Side-chain substitutions in a nanobody directed at a Bacillota metallopeptidase family protein

A histidine stood out among the acidic and aliphatic residues of one helix in the target, a metallopeptidase family protein from Bacillota. That helix and a neighbouring strand formed the site for a 124-residue nanobody. All structures and outcomes were computed rather than measured, with binding predicted from a model's score for the interface.

Target sequence: MGNLNEKYTIDDVHDMLEEIADTIPDVLFEDLQGGIVLIESAKMHPKSINNNLYINGEYVRNNMYNLIRIYYGSIIKTKGHLPRQQFKDKLEEVLIHEFRHHIEFKCNDFSLIKEDKEYIKKYLERYGK

Starting nanobody: DVQLVESGGGLVQPGGSLRLSCAYSGSGIKFFKHDWYRQAPGKERELVAGIRIHDNGGADSTNYADSVKGRFTISRDSAKNTVYLQMNSLKPEDTAVYYCNAETKRGLISIVYWGQGTQVTVSS

In silico complex, binder last:
């Protein structure tokens, strides 16, 4: 069912993520065969029964493909009250965090060339460590 | 908005058959990917079968988990906005809650919607 009372609809979040993704260098999308997937539901941390800990994003690897999942339900629960720019900043933080995992995997796989490593390093420095 | 509703689950003897249906809705939304997943008690959700729809009107692409190849068939009826999972030669190991999902894409980001699930129980 749609969520009529949410400050940001799934379409709003999708549009914000598209704006963010347009700023991400193409090299970071290499070997991300499953792309970025926005999922309507929330995801609870396995150990969060009494603490309501939500998973906002995750990087998924398997033998066939790599992908990033972003959980709309989780983000709305934890950050949906924020003003638009602050909310969008949090979305970006979540997405970049998952890209960092993807890059760490690629670096250990030795698939990145020197020029790509330098470019990625500079890009990630914009978001701290 | 978007709704996915599974039906057709139930109790069946080993060797039997069931057909699951996933009815989907969403004005003006085109889905390019439909998957069936299943989740047995105490286990994680696993992909069972998928169907991919191509814009050029060519034949749909299908894929199956090794454990169900030759026994299960995924298909769709676009006129009825429904995806099917025909399950033949059922085994106790196929007992699970079966979920459909559908994926749509507008730009770089896909959106995935899930159904609520339907129980399939295979026991003698």
């Amino acid at each position: 069912m749609g969520n009529l009372n949410e400050k940001y609809t799934i379409d709003d979040v999708h549009d914000m993520l598209e704006e963010i993704a347009d700023t991400i260098p193409d090299v970071l999308f290499e070997d991300l065969q499953g792309g970025i997937v926005l999922i309507e539901s929330a995801k609870m941390h396995p150990k969060s029964i009494n603490n309501n800990l939500y998973i906002n994003g995750e990087y998924v690897r398997n033998n066939m493909y790599n992908l990033i999942r972003i959980y709309y339900g989780s983000i709305i629960k934890t950050k949906g009250h924020l003003p638009r720019q602050q909310f969008k900043d949090k979305l970006e933080e979540v997405l970049i965090h998952e890209f960092r995992h993807h890059i760490e995997f690629k670096c250990n796989d030795f698939s990145l060339i020197k020029e790509d490593k330098e470019y990625i390093k500079k890009y990630l420095e914009r978001y701290g460590k | 908005d978007v709704q996915l509703v599974e039906s057709g689950g139930g109790l069946v003897q080993p060797g039997g058959s069931l057909r699951l249906s996933c009815a989907y809705s969403g004005s003006g939304i085109k889905f390019f990917k439909h998957d069936w997943y299943r989740q047995a008690p105490g286990k994680e959700r696993e992909l069972v079968a998928g169907i991919r729809i191509h814009d050029n009107g060519g034949a749909d692409s299908t894929n199956y988990a090794d454990s169900v190849k030759g026994r299960f068939t995924i298909s769709r009826d676009s006129a009825k906005n429904t995806v099917y999972l025909q399950m033949n030669s059922l085994k106790p190991e196929d007992t699970a809650v079966y979920y459909c999902n559908a994926e749509t894409k507008r730009g770089l980001i896909s959106i995935v919607y899930w159904g609520q699930g339907t129980q399939v129980t295979v026991s003698s």

Residues were numbered sequentially along each chain, not by an antibody scheme. In the starting model, binder residues 106 to 113, in the CDR3 loop, lay against the target helix around His14 and paired with the target strand at Ile36, Leu38 and Glu40. All substitutions were in the binder, and the contact partners named below belong to the target. Each mutant was made from the running best and compared with it.

The first mutant, L108R, replaced a leucine that rested on target Ala21 and made a backbone hydrogen bond to Glu18. Predicted affinity increased, and the mutant became the running best. Arginine kept both contacts, reached Phe29 and formed salt bridges with Asp22 and Asp26. Its positive charge probably suited this acidic patch.

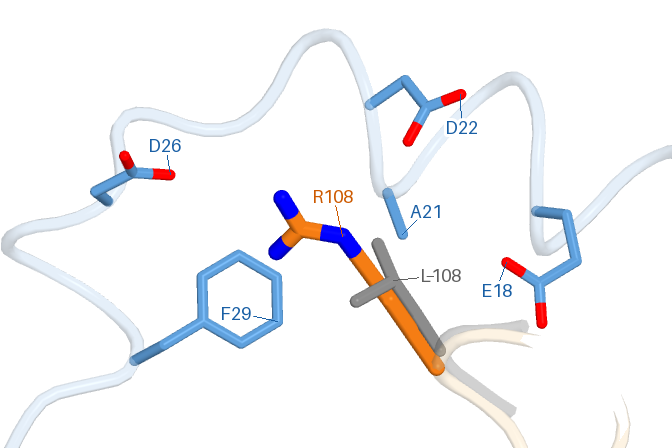
L108R near target Glu18, Ala21, Asp22, Asp26 and Phe29, with the old side chain gray, the new one orange and target residues blue. Throughout, dashed lines are the polar contacts of just the one model drawn; the text goes by what most predictions agree on, which may be fewer bonds.

V112N altered a valine that touched target Ile39 and paired through its backbone with Leu38 and Glu40. The mutant was superior by the score and was carried forward. Asparagine made the same contacts, so they did not explain the gain.

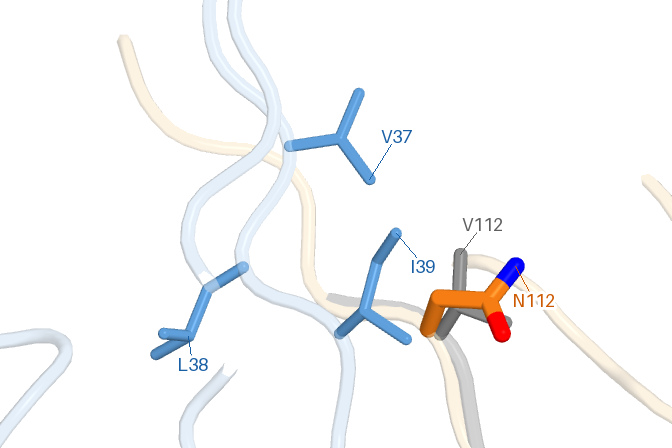
V112N beside target Val37, Leu38 and Ile39.

R108H exchanged the arginine, which now bridged to target Asp26, lay against Phe29 and bonded to Glu18. It scored far below the running best. Histidine retained Glu18 and Phe29 and touched Ala21, but made no salt bridge, and two contacts further along the binder disappeared. A shorter, mostly neutral side chain seemed a poor match for the nearby aspartates.

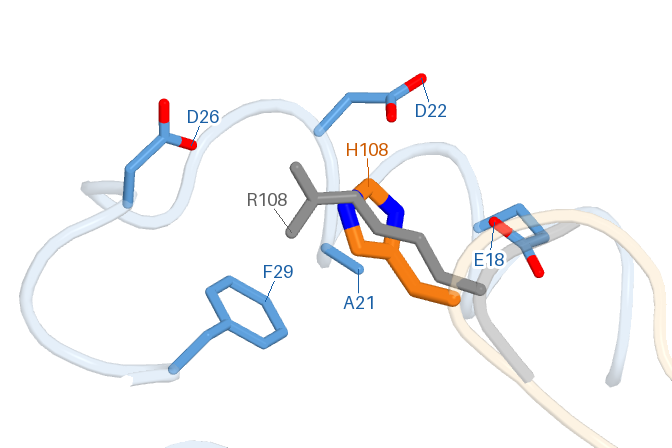
R108H with target Glu18, Ala21, Asp22, Asp26 and Phe29.

G107R/R108K/S110D changed a glycine that only grazed target Glu18, the arginine bridging to Asp26, and a serine that touched Val37 and paired with Ile36 and Leu38. Predicted affinity increased, and all three substitutions were kept. Arg107 formed salt bridges with Glu18 and Asp22, while Lys108 engaged Ala21 and Asp22 instead of Asp26 and Phe29. Asp110 kept the strand pairing without touching Val37, and binder Arg106 lost a backbone bond to His14. Better charge pairing with the helix was a plausible cause, although the substitutions were not separated.

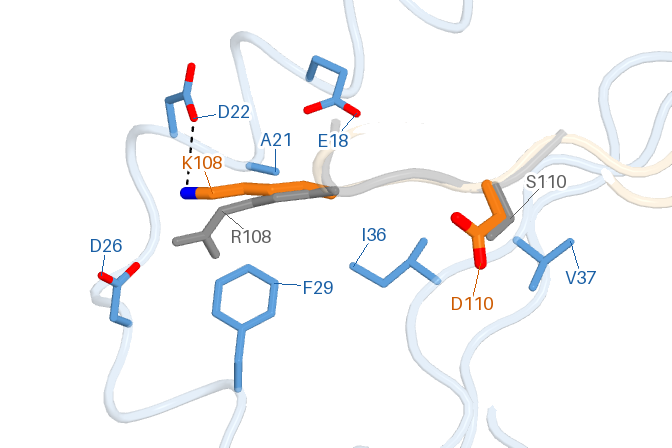
R108K and S110D with target Glu18, Ala21, Asp22, Asp26, Phe29, Ile36 and Val37.

In I109T/N112D/Y113R, the original isoleucine had nestled among target His14, Leu17, Glu18 and Ile36, the asparagine had paired with the strand, and the tyrosine had touched Ile10. The mutant was far inferior by the score. No reliable bound arrangement emerged. Lost hydrophobic packing could have contributed, but no single substitution could be blamed.

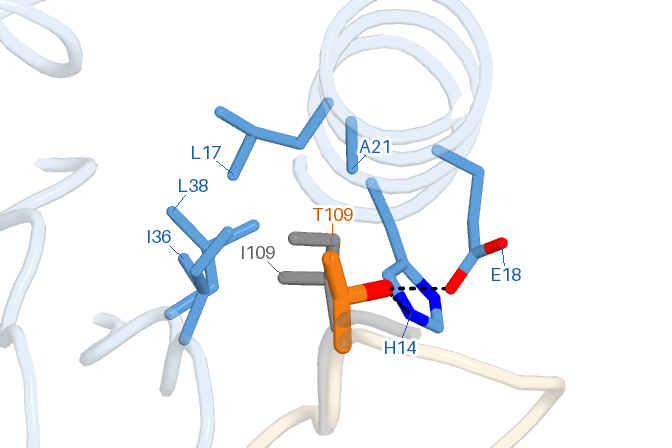
I109T among target His14, Leu17, Glu18, Ala21, Ile36 and Leu38.

I111T replaced an isoleucine lying against target Ile10 and His14. Predicted affinity decreased. Threonine touched only Ile10, and new bonds from binder Arg106 to Asp11 and from Arg107 to Glu18 did not compensate. The smaller, more polar side chain probably covered this part of the helix less well.

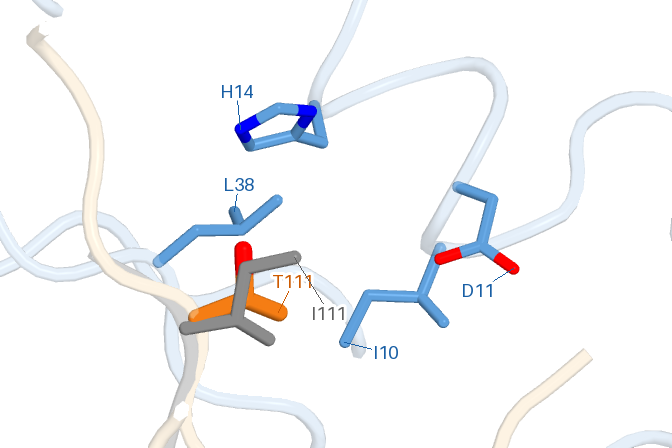
I111T near target Ile10, Asp11, His14 and Leu38.

R107L removed the arginine that bridged to target Glu18 and Asp22. This mutant scored far below the running best. Leucine scarcely reached Glu18, and the nanobody shifted on the target, probably because a hydrocarbon side chain offered nothing to the two carboxylates.

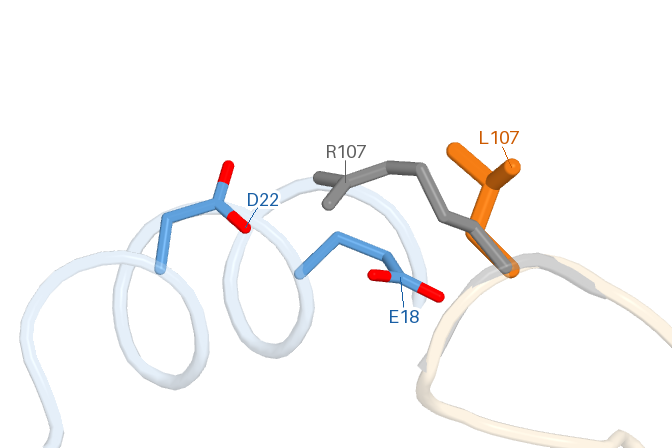
R107L beside target Glu18 and Asp22.

R107N placed an amide at the same position, again in place of the arginine paired with target Glu18 and Asp22. It was inferior by the score, though less so than the leucine mutant. Asparagine hydrogen-bonded to Glu18 but missed Asp22, while binder Arg106 gained a salt bridge to Asp11. Polarity therefore appeared to replace only part of what charge and reach had supplied.

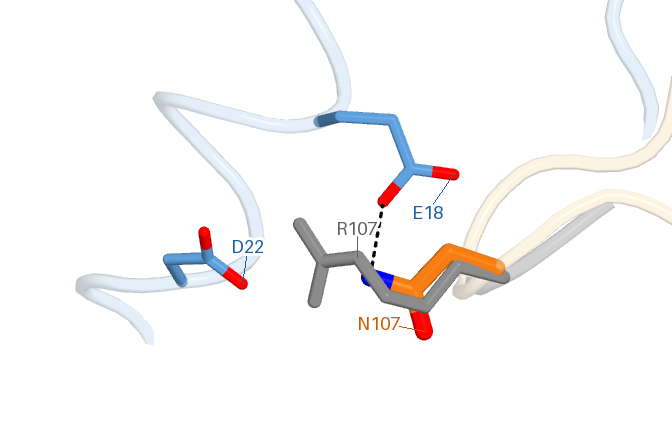
R107N beside target Glu18 and Asp22.

K30D/H34F/N56D changed two CDR1 residues and one CDR2 residue, none in steady contact with the target. The mutant scored above the running best and took its place. The new residues also stayed clear of the target, leaving the gain unexplained by contacts and unassigned among the three.

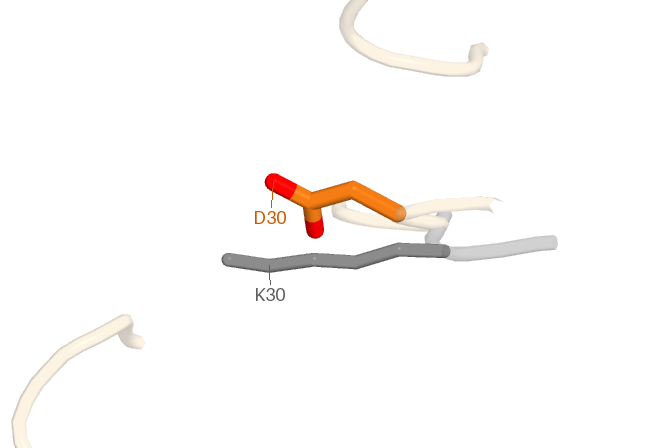
K30D, with no target residue close enough to be drawn.

H54P replaced a CDR2 histidine that had no lasting target contact. Predicted affinity was essentially unchanged, and histidine was retained. Proline likewise lay outside the interface.

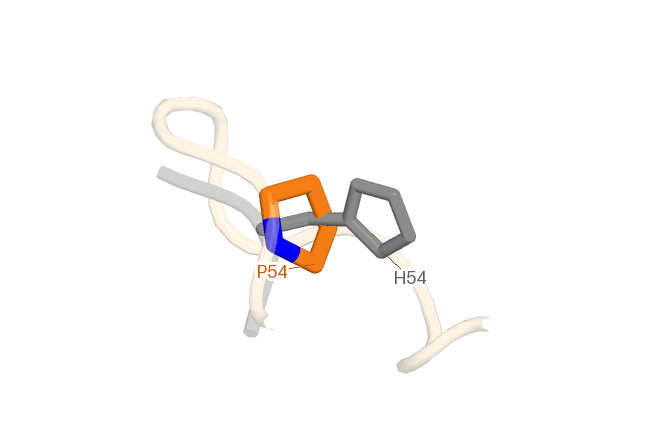
H54P, with no target residue near enough to show.

Y113L exchanged the tyrosine resting on target Ile10. The mutant scored below the running best. Leucine lay against Glu40 instead, suggesting that the larger aromatic side chain was better able to cover the hydrophobic Ile10.

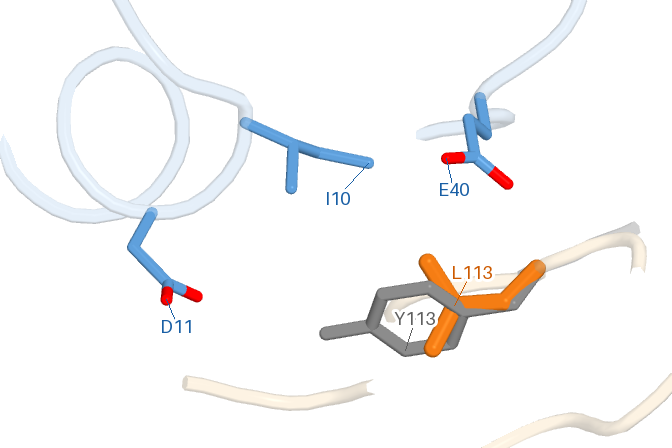
Y113L with target Ile10, Asp11 and Glu40.

K108L/D110S/N112T altered the lysine that bridged to target Asp22 and two residues that paired with the strand between Ile36 and Glu40. Predicted affinity decreased sharply. Leu108 touched Asp22 without a salt bridge. Ser110 and Thr112 both met Val37, but Thr112 lost the backbone bond to Glu40, and binder Trp114 lost its bonds to Glu40 and Ser41. Lost charge pairing and a loosened strand end may both have mattered.

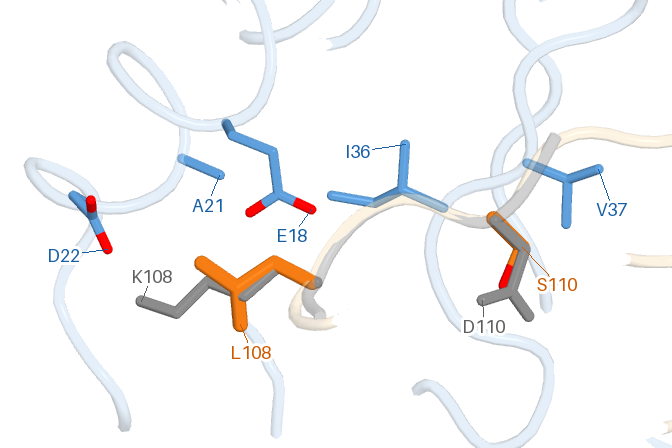
K108L and D110S with target Glu18, Ala21, Asp22, Ile36 and Val37.

R107H/N112R/Y113N replaced the arginine bridging to target Glu18 and Asp22, the asparagine beside Ile39 and the tyrosine on Ile10. It was far inferior by the score, and the model could not place it with confidence. Single substitutions at each of these positions had shown them to be sensitive, but their shares in this loss were unknown.

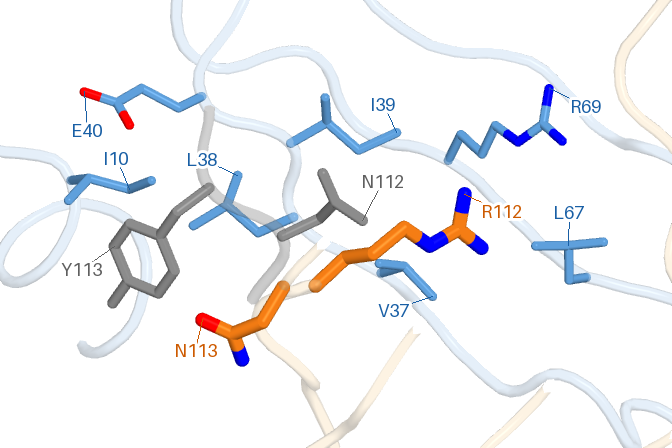
N112R and Y113N with target Ile10, Val37, Leu38, Ile39, Glu40, Leu67 and Arg69.

R107N/I109N/Y113S changed the same arginine and tyrosine, together with the isoleucine lodged between the target helix and Ile36. The mutant scored far below the running best and had no dependable docked position. R107N alone had cost less, which suggested an added penalty from placing small polar residues at one or both packing positions.

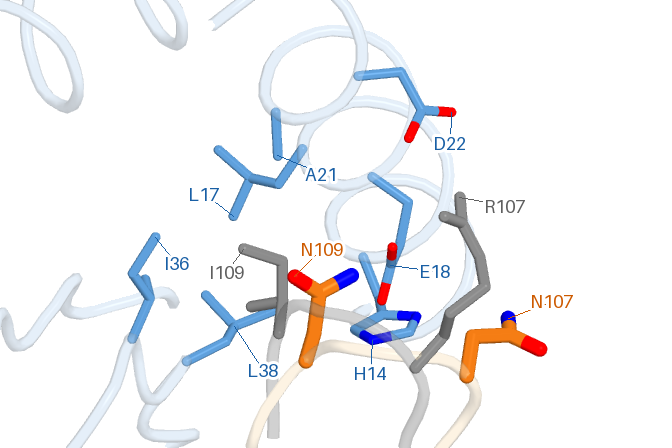
I109N and R107N, overlaid on the earlier design's pose, with target His14, Leu17, Glu18, Ala21, Asp22, Ile36 and Leu38.

N112I replaced the asparagine that touched target Ile39 and paired with Leu38 and Glu40. Predicted affinity decreased. Isoleucine preserved those contacts and added Val37, which binder Ile109 also gained and binder Glu103 lost. The extra packing did not account for the result, but asparagine had now outscored both valine and isoleucine, suggesting a preference for a polar or non-β-branched side chain.

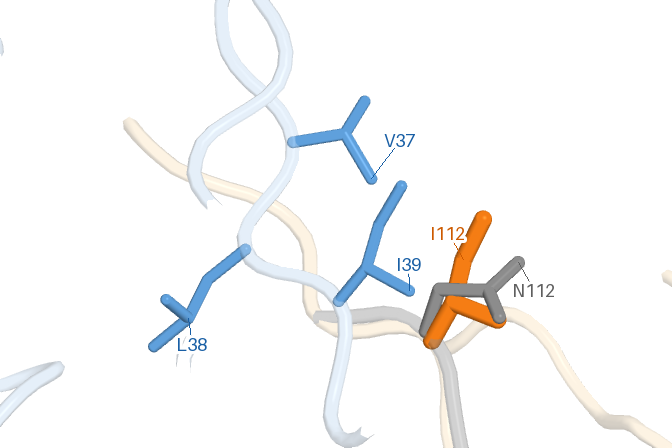
N112I beside target Val37, Leu38 and Ile39.

E103D/K108R/I109G altered a glutamate touching target Val37, the lysine paired with Asp22, and the isoleucine packed against His14, Leu17, Glu18 and Ile36. The mutant was far inferior by the score. The model found no convincing complex. Arginine had been accommodated at position 108 earlier, so removal of the isoleucine side chain was the likeliest cause, although it was not isolated.

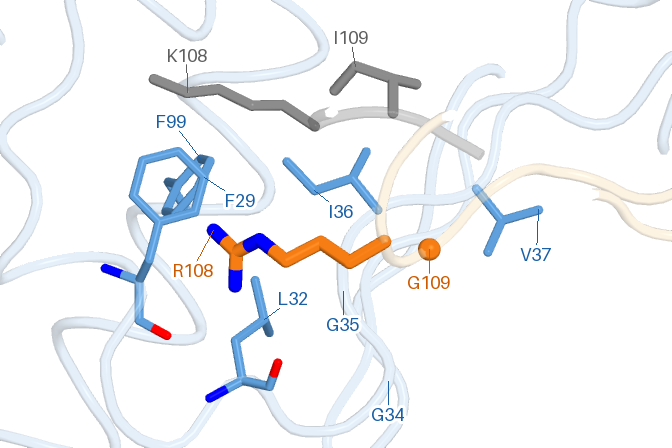
K108R and I109G, overlaid on the earlier design's pose, with target Phe29, Leu32, Gly34, Gly35, Ile36, Val37 and Phe99.

D55S changed a CDR2 aspartate that made no steady contact with the target. It scored about level with the running best and was not carried forward. Serine was similarly uninvolved in the interface.

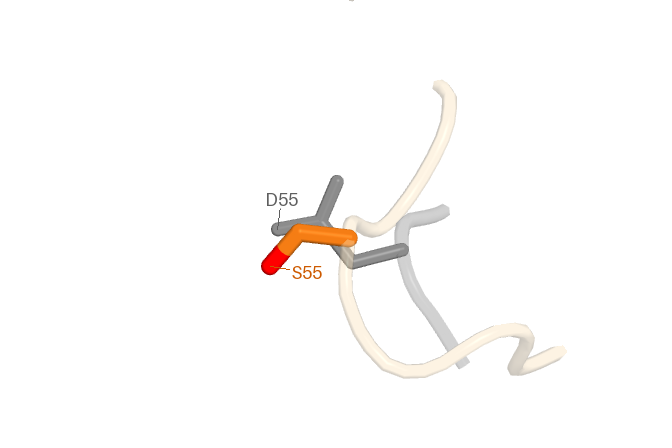
D55S, with no target residue close enough to be drawn.

R106S shortened the arginine that lay against target His14. Predicted affinity decreased markedly. Serine formed hydrogen bonds to His14 and Glu18, but these evidently did not make up the loss. Arginine may have contributed both a broad packing surface and a favourable charge, since it had bridged to target Asp11 or Asp15 in other models.

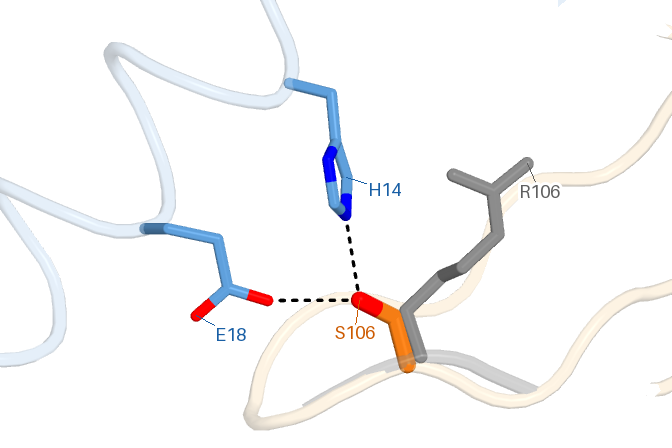
R106S beside target His14 and Glu18.

The best design overall was the one established by K30D/H34F/N56D, which also carried G107R/L108K/S110D/V112N relative to the starting nanobody. It scored far above the start, and its interface was predicted with confidence.

Best design: DVQLVESGGGLVQPGGSLRLSCAYSGSGIDFFKFDWYRQAPGKERELVAGIRIHDDGGADSTNYADSVKGRFTISRDSAKNTVYLQMNSLKPEDTAVYYCNAETKRRKIDINYWGQGTQVTVSS

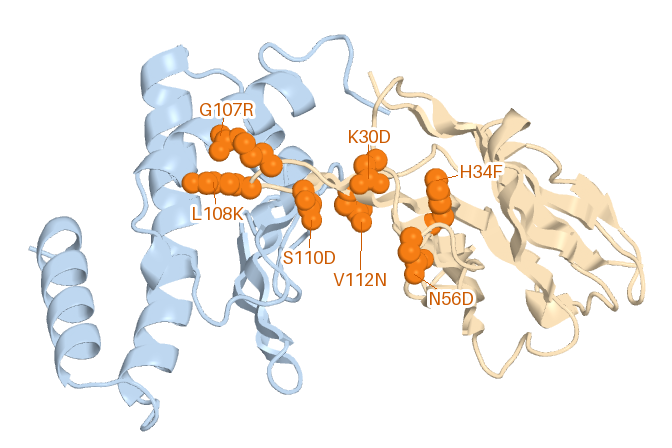
The whole final complex, with the target pale blue, the binder pale orange and side chains that differ from the start as orange spheres.

The predictions favored a CDR3 that presented long, positively charged side chains to the target's acidic helix: Arg106 over His14, Arg107 between Glu18 and Asp22, and lysine or arginine at 108 near Asp22 or Asp26. They also favored hydrophobic bulk at binder Ile111, against Ile10 and His14, and at Tyr113, against Ile10. Ile109 appeared to anchor the loop between helix and strand, although it was only ever changed in combination. Along the target strand, binder positions 110 and 112 supplied backbone pairing, extended by the bonds from Trp114 to Glu40 and Ser41. Asparagine was preferred at 112, whereas Asp110 and the three retained CDR1 and CDR2 substitutions were supported only as parts of groups. The changes to avoid, by these predictions, were loss of positive charge at 106 to 108, smaller or more polar side chains at the packing positions, and a β-branched hydrophobic residue at 112.